# Shaping a minibinder against a STAS domain-containing protein

Our target was a STAS domain-containing protein from Intrasporangiaceae: MTVEAVRVHGERSLEVTLDPETLLQDLSGIKRKLAPILLDGHGVVSVDIGAVDSLSSVTVAALLRIKRICLARGVEMRVCNPNARNLSVMRRCGMLRAIDATASGGER

We started from this 85-residue minibinder: SAKAAEFLLASFFANLESMSEKEKRKAVKKVIRILKKFKDSDDEKGRRNILFAGAELLRALGVEEYDPEGAELLREVEEELEASQ

Predicted starting complex, target first:
């Protein structure tokens, strides 16, 4: 998982790219990198899954955990670049309820 | 096997939005059984994947609201994952 902090119009955001092989090690790091954004309550976490061919149970679990962390702190979460198969999985596991407006798959 | 367990957990994730409360309670019991079976596995990567995915799935299934045994197992598993380096 790689994490890059970006500012857009003065708003802090984190760009996260998931790597299932290192995912568990990276989750503690994402909490620390979220800290500046969480102080303001106006941050965005964008999770890019464009390189993910198929969502594993670990990857779905990681996405749901990130969503839970973001919701608890009032931070917006976006999931970017899902393929059609992965978008279907995200919809069926309830991932898209709070993030539907930002999904690239054109869903509601 | 660890791969079979991971596949089963993925299947439960993919059905979360369609499960009734009765189906969720049955799934909780199956996930608890999987976690207990694999928590001492010598396949370290498979064990960590199953513990991580299973813990999150138990939480999504609502285990903390109605299953004290499952809630305690969830807490134990999450503590083990946090201690792992």
């Amino acid at each position: 998982m790689t994490v890059e902090a970006v500012r857009v119009h003065g708003e802090r955001s984190l760009e996260v790219t998931l790597d299932p092989e290192t995912l568990l090690q990276d989750l503690s790091g994402i909490k620390r990198k979220l800290a500046p954004i969480l102080l303001d309550g106006h941050g965005v976490v964008s999770v890019d899954i464009g390189a993910v061919d198929s969502l594993s149970s670990v990857t779905v679990a990681a996405l749901l955990r990130i969503k839970r962390i973001c919701l608890a702190r009032g931070v917006e979460m976006r999931v970017c670049n899902p393929n059609a198969r992965n978008l279907s999985v995200m919809r069926r596991c309830g991932m898209l309820r709070a993030i539907d407006a930002t999904a690239s798959g054109g869903e509601r | 096997s660890a791969k079979a367990a991971e596949f089963l957990l993925a299947s439960f994730f993919a059905n979360l939005e369609s499960m009734s409360e009765k189906e969720k309670r049955k799934a909780v019991k199956k996930v608890i059984r999987i976690l207990k079976k694999f928590k001492d596995s010598d396949d370290e990567k498979g064990r960590r994947n199953i513990l991580f995915a299973g813990a999150e799935l138990l939480r999504a299934l609502g285990v903390e609201e109605y299953d004290p045994e499952g809630a305690e197992l969830l807490r134990e598993v999450e503590e083990e994952l946090e201690a792992s380096q």

The site was largely helical. The target offered a nonpolar patch of Leu24, Leu27, Val58, Val60, Ala61, Ala62 and Leu64, with Ser57, Arg65 and Arg68 alongside and a further stretch around Arg92. The binder met it with its first and third helices.

Every structure and outcome here was computed, and none was measured in a laboratory. Each mutant was made from, and compared with, the best design so far, which we'll call the reference.

## The nonpolar patch

Let's begin with F13A/A14W/F52Y, which came out far behind in the prediction. The binder's Phe13 had covered target Ser57, Val60, Ala61 and Leu64, while its Phe52 lay against Leu24, Leu27, Val58, Ala61, Ala62 and Arg65. The mutant had no reliable pose. Removing one ring and making the other more polar may have hurt, as may a tryptophan where Ala14 had only grazed target Arg92.

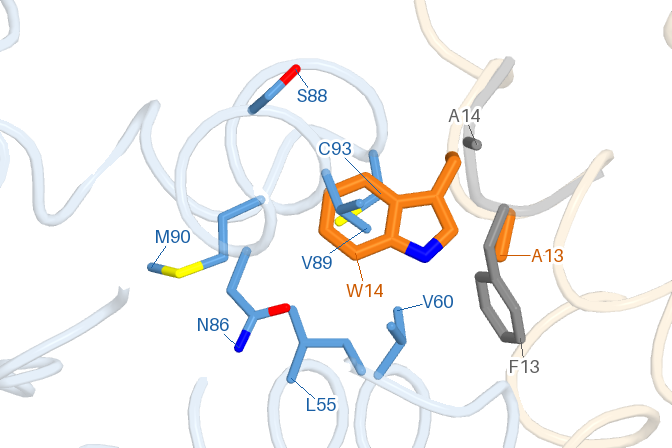
A14W and F13A overlaid on the reference pose near target Val60, Val89 and Cys93, with old side chains gray, new ones orange and target residues blue. Each close-up shows one of several predicted models, with close polar atoms joined by dashes; the description keeps to bonds found in a majority of the models.

A53L also ranked far lower. The binder's Ala53 had rested against target Ser57, and with leucine there the complex could not be modelled with confidence. Presumably the helix sat too close for a larger side chain.

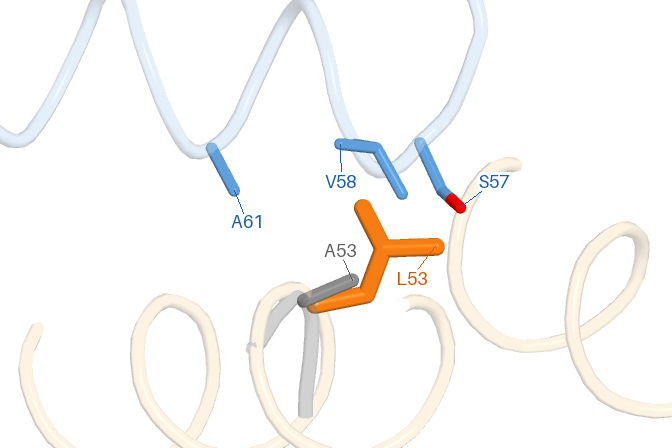
A53L overlaid on the reference pose, with target Ser57, Val58 and Ala61.

F13T/A14F/F52Y was expected to be a much weaker binder, with no dependable pose. Threonine probably could not cover the surface that Phe13 had. But this mutant again enlarged binder position 14 and added a hydroxyl at 52, so we couldn't single out a cause.

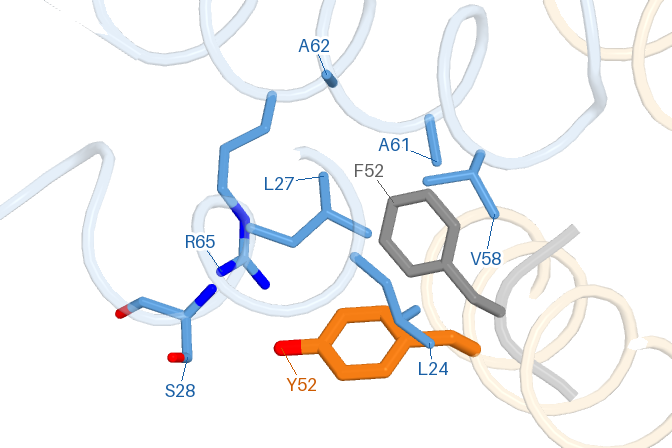
F52Y among target Leu24, Leu27, Val58, Ala61, Ala62 and Arg65.

N49Q came out ahead in the prediction. Glutamine packed against target Val58, just as asparagine had. The differences lay on the binder's first helix, where Ala10 eased away from target Ser57 and Glu6 gained hydrogen bonds to that serine's side chain and backbone. Perhaps the longer amide subtly reseated the binder. This mutant became the reference.

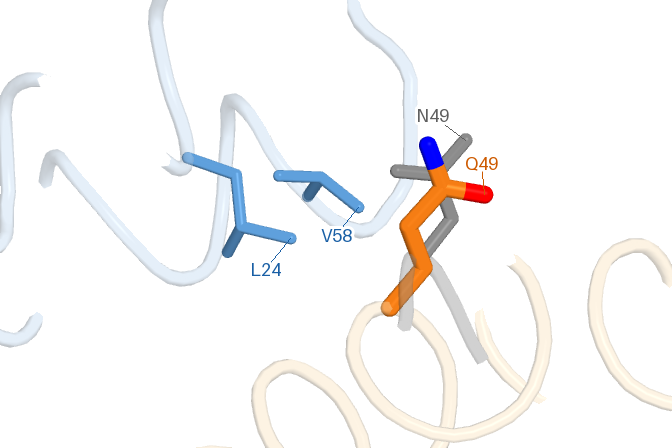
N49Q beside target Leu24 and Val58.

Next, F13Y/L16M/A60N brought a large predicted loss, and no clear pose emerged. The binder's Leu16 had leaned on target Cys93, while its Ala60 had no lasting contact. Tyrosine may have pushed a hydroxyl into the mostly nonpolar surface beneath Phe13, though either companion mutation could have contributed.

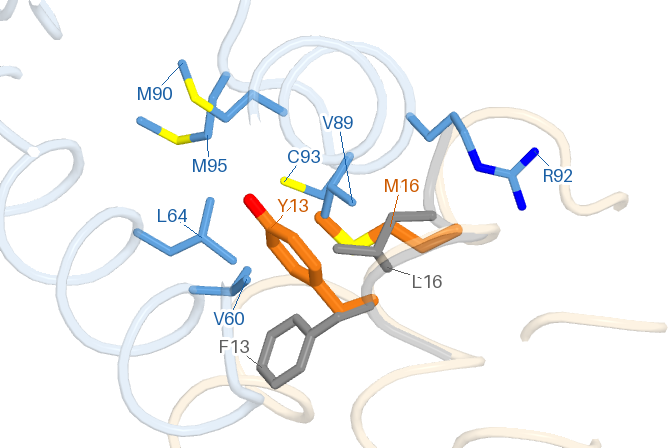
F13Y and L16M overlaid on the reference pose, with target Val60, Leu64, Arg92 and Cys93.

## Charged side chains around the patch

E56D ranked far lower. The binder's Glu56 had packed against target Ala61 and Arg65 and formed salt bridges with Arg65 and Arg68. Aspartate kept only the bridge to Arg65. The pose shifted, and both Glu6 and Phe13 of the binder lost their hold on target Ser57. The charge was unchanged, so reach seemed to matter.

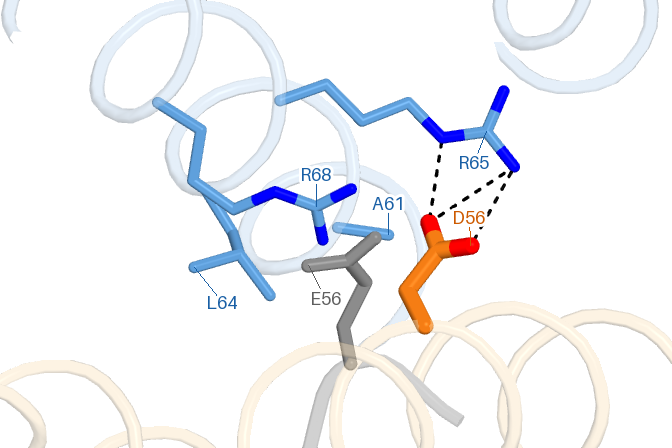
E56D with target Ala61, Leu64, Arg65 and Arg68.

What about length without charge? E56M came out far behind in the prediction too, leaving the pose uncertain. Methionine cannot form salt bridges. Together, these mutants suggested that the target's arginines called for both the length and the charge of glutamate.

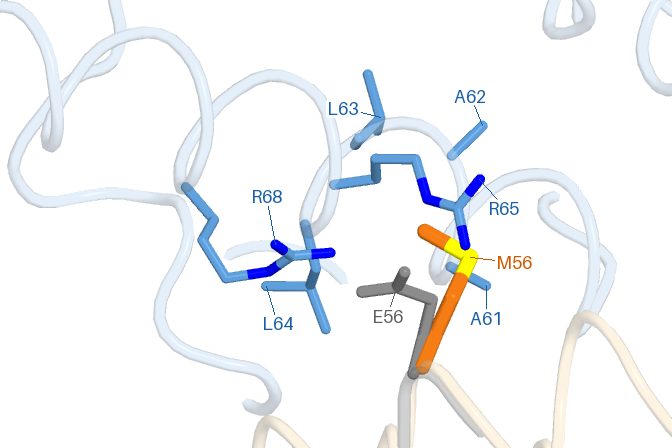
E56M overlaid on the reference pose, with target Ala61, Arg65 and Arg68.

With E78D, the ranking stayed about level. Neither acid, out on the binder's fourth helix, made steady contact with the target. The binder's Arg59 came near the like charge of target Arg65, at no evident cost.

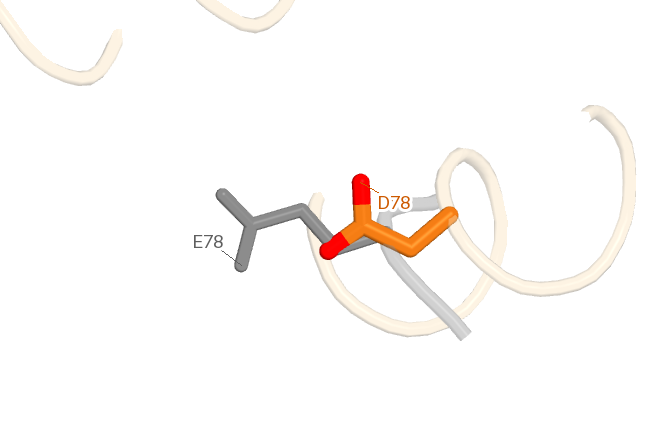
E78D, with no target residue close enough to be drawn.

E17N made no real difference to the prediction. Asparagine gave up the salt bridge to target Arg97 but kept the packing on Arg92 and Gly94, along with a hydrogen bond between its own backbone and that of Arg92. So this salt bridge appeared dispensable.

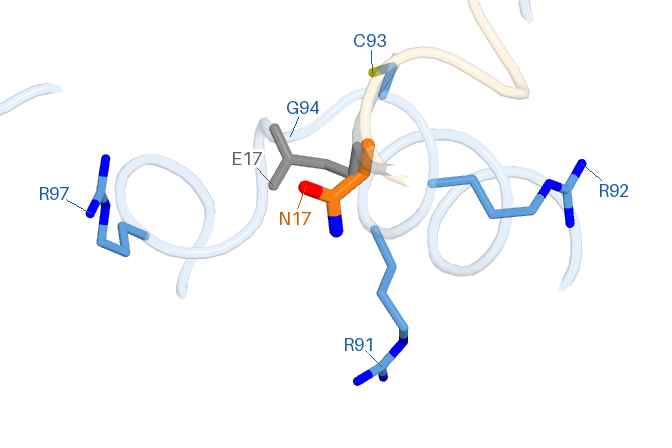
E17N beside target Arg92, Gly94 and Arg97.

R48H likewise ranked alongside the reference. The binder's Arg48 had packed on target Leu24, which histidine only brushed, so that contact probably contributed little. The N49Q design remained our reference.

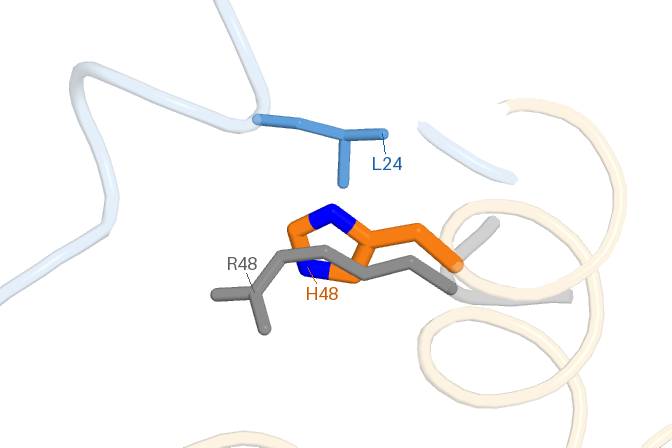
R48H next to target Leu24.

## The first helix and its neighbours

K3L/A10I/E17M gave a predicted gain. Where the binder's Ala10 had only skimmed target Ser57, isoleucine packed against Val60. Met17 kept the backbone hydrogen bond and the packing on Arg92 and Gly94, gave up the Arg97 salt bridge, and reached Cys93. Binder position 3 had no steady contact before or after. Added nonpolar packing was a plausible explanation, though no single mutation could take the credit. All three were carried into the new reference.

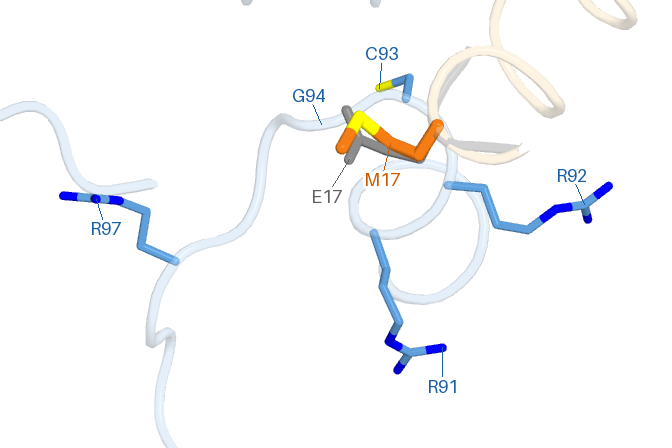
E17M with target Arg92, Cys93, Gly94 and Arg97.

E6L/F7D/R48F was expected to bind far more weakly, and it yielded no trustworthy pose. Leucine could not supply the hydrogen bonds that the binder's Glu6 had made to target Ser57. The binder's Phe7 had no steady target contact, but aspartate there might have unsettled the helix, and Arg48 had by now been only lightly touching Leu24.

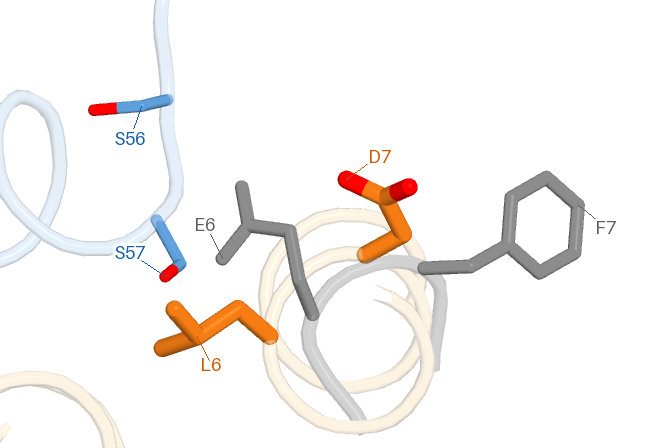
E6L and F7D overlaid on the reference pose, near target Ser56 and Ser57.

For A14S/M17E/R48F, the prediction was essentially a tie. The binder's Ser14 preserved a backbone hydrogen bond to target Arg92, Glu17 lost Cys93, and Phe48 packed on Leu24 and Leu27. Elsewhere, binder Ile10, Lys45 and Ala53 picked up target Ser57, Leu24 and Val58, respectively, while Phe52 let go of Leu24 and Val58. These trades may have cancelled out. R48F was tolerated here, which pointed to E6L or F7D in the previous mutant.

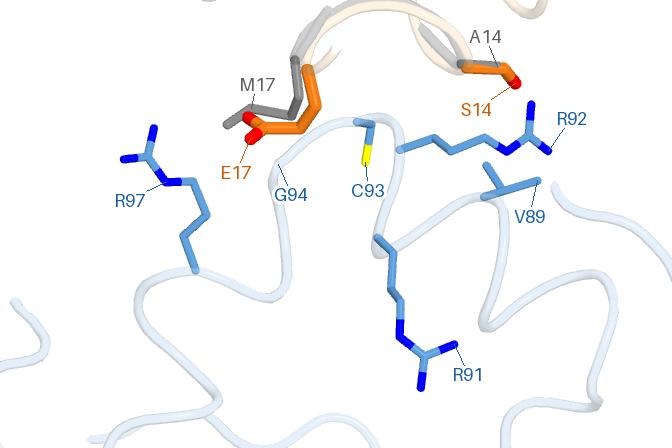
M17E and A14S near target Val89, Arg92, Cys93 and Gly94.

I10L ranked about the same as the reference. Leucine packed on target Ser57, whereas isoleucine had reached Val60. Apparently either branched side chain could find useful surface there.

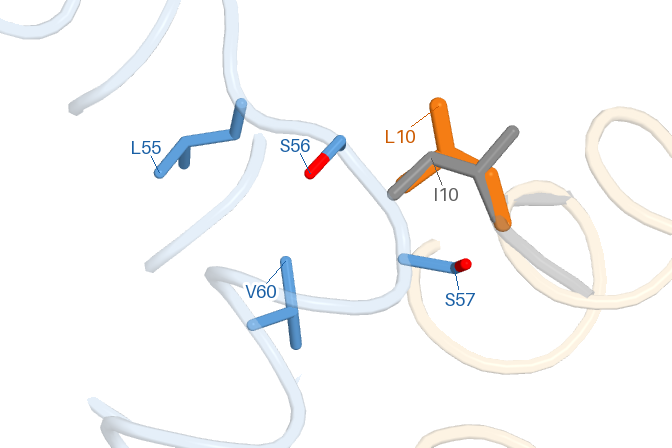
I10L with target Leu55, Ser56, Ser57 and Val60.

A14T/R59Y/L73V produced neither a predicted gain nor a loss. The binder's Thr14 kept its backbone hydrogen bond and added packing on target Val89 and Arg92. Tyr59 still lay against Arg68, without the clash of like charges, and position 73 stayed off the interface. Binder Ile10 gained Ser57 and Glu78 formed a salt bridge with Arg65, but Leu16 lost its backbone hydrogen bond to Arg92. The contacts didn't explain why so many additions brought no benefit.

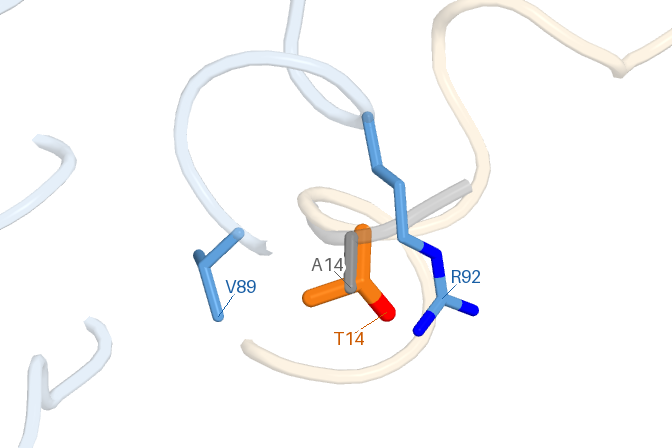
A14T beside target Val89 and Arg92.

E6F/L16Q/A60L fell far behind in the prediction, without a convincing pose. Phenylalanine removed the hydrogen-bonding side chain facing target Ser57, glutamine put a polar group where Leu16 had met Cys93, and leucine added bulk where the binder's Ala60 had just reached Leu64. Any of these could have been responsible.

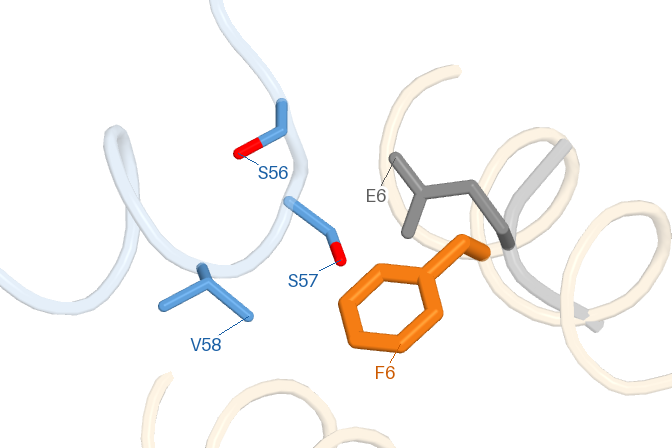
E6F overlaid on the reference pose, with target Ser56, Ser57 and Val58.

## The interface as a whole

The best design carried K3L/A10I/E17M/N49Q. It ranked far higher than the starting binder, and its interface was predicted with confidence.

Here is its sequence: SALAAEFLLISFFANLMSMSEKEKRKAVKKVIRILKKFKDSDDEKGRRQILFAGAELLRALGVEEYDPEGAELLREVEEELEASQ

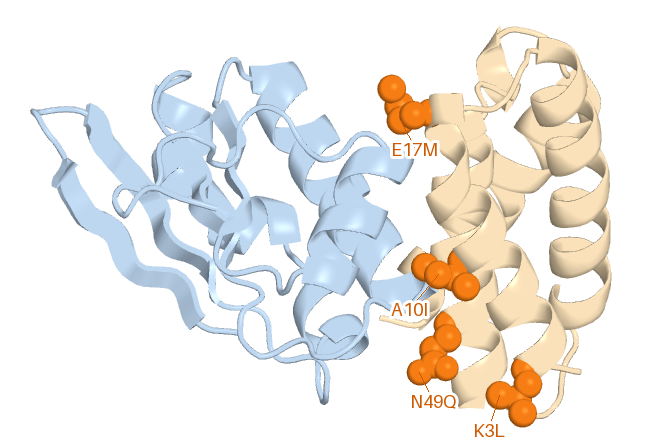
The final complex, with the target pale blue, the binder pale orange and side chains that differ from the start as orange spheres.

So what did this target want from a binder? The predictions favored glutamate at binder position 56, long enough to pair with target Arg65 and Arg68, a small residue at 53 against Ser57, and glutamine over asparagine at 49 beside Val58. Single mutations supported each of those preferences.

They also favored keeping the binder's Phe13 and Phe52 on the nonpolar patch, Glu6 at target Ser57 and Leu16 at Cys93, although these were only ever changed in combination. Isoleucine and leucine both suited binder position 10, and alanine, serine or threonine fitted at 14. Positions 17, 48 and 59 were more forgiving.

The predictions argued against shortening or neutralizing Glu56 and against leucine at 53. Less directly, they warned against shrinking or hydroxylating the interface phenylalanines, making position 6 nonpolar, or placing a large ring at 14.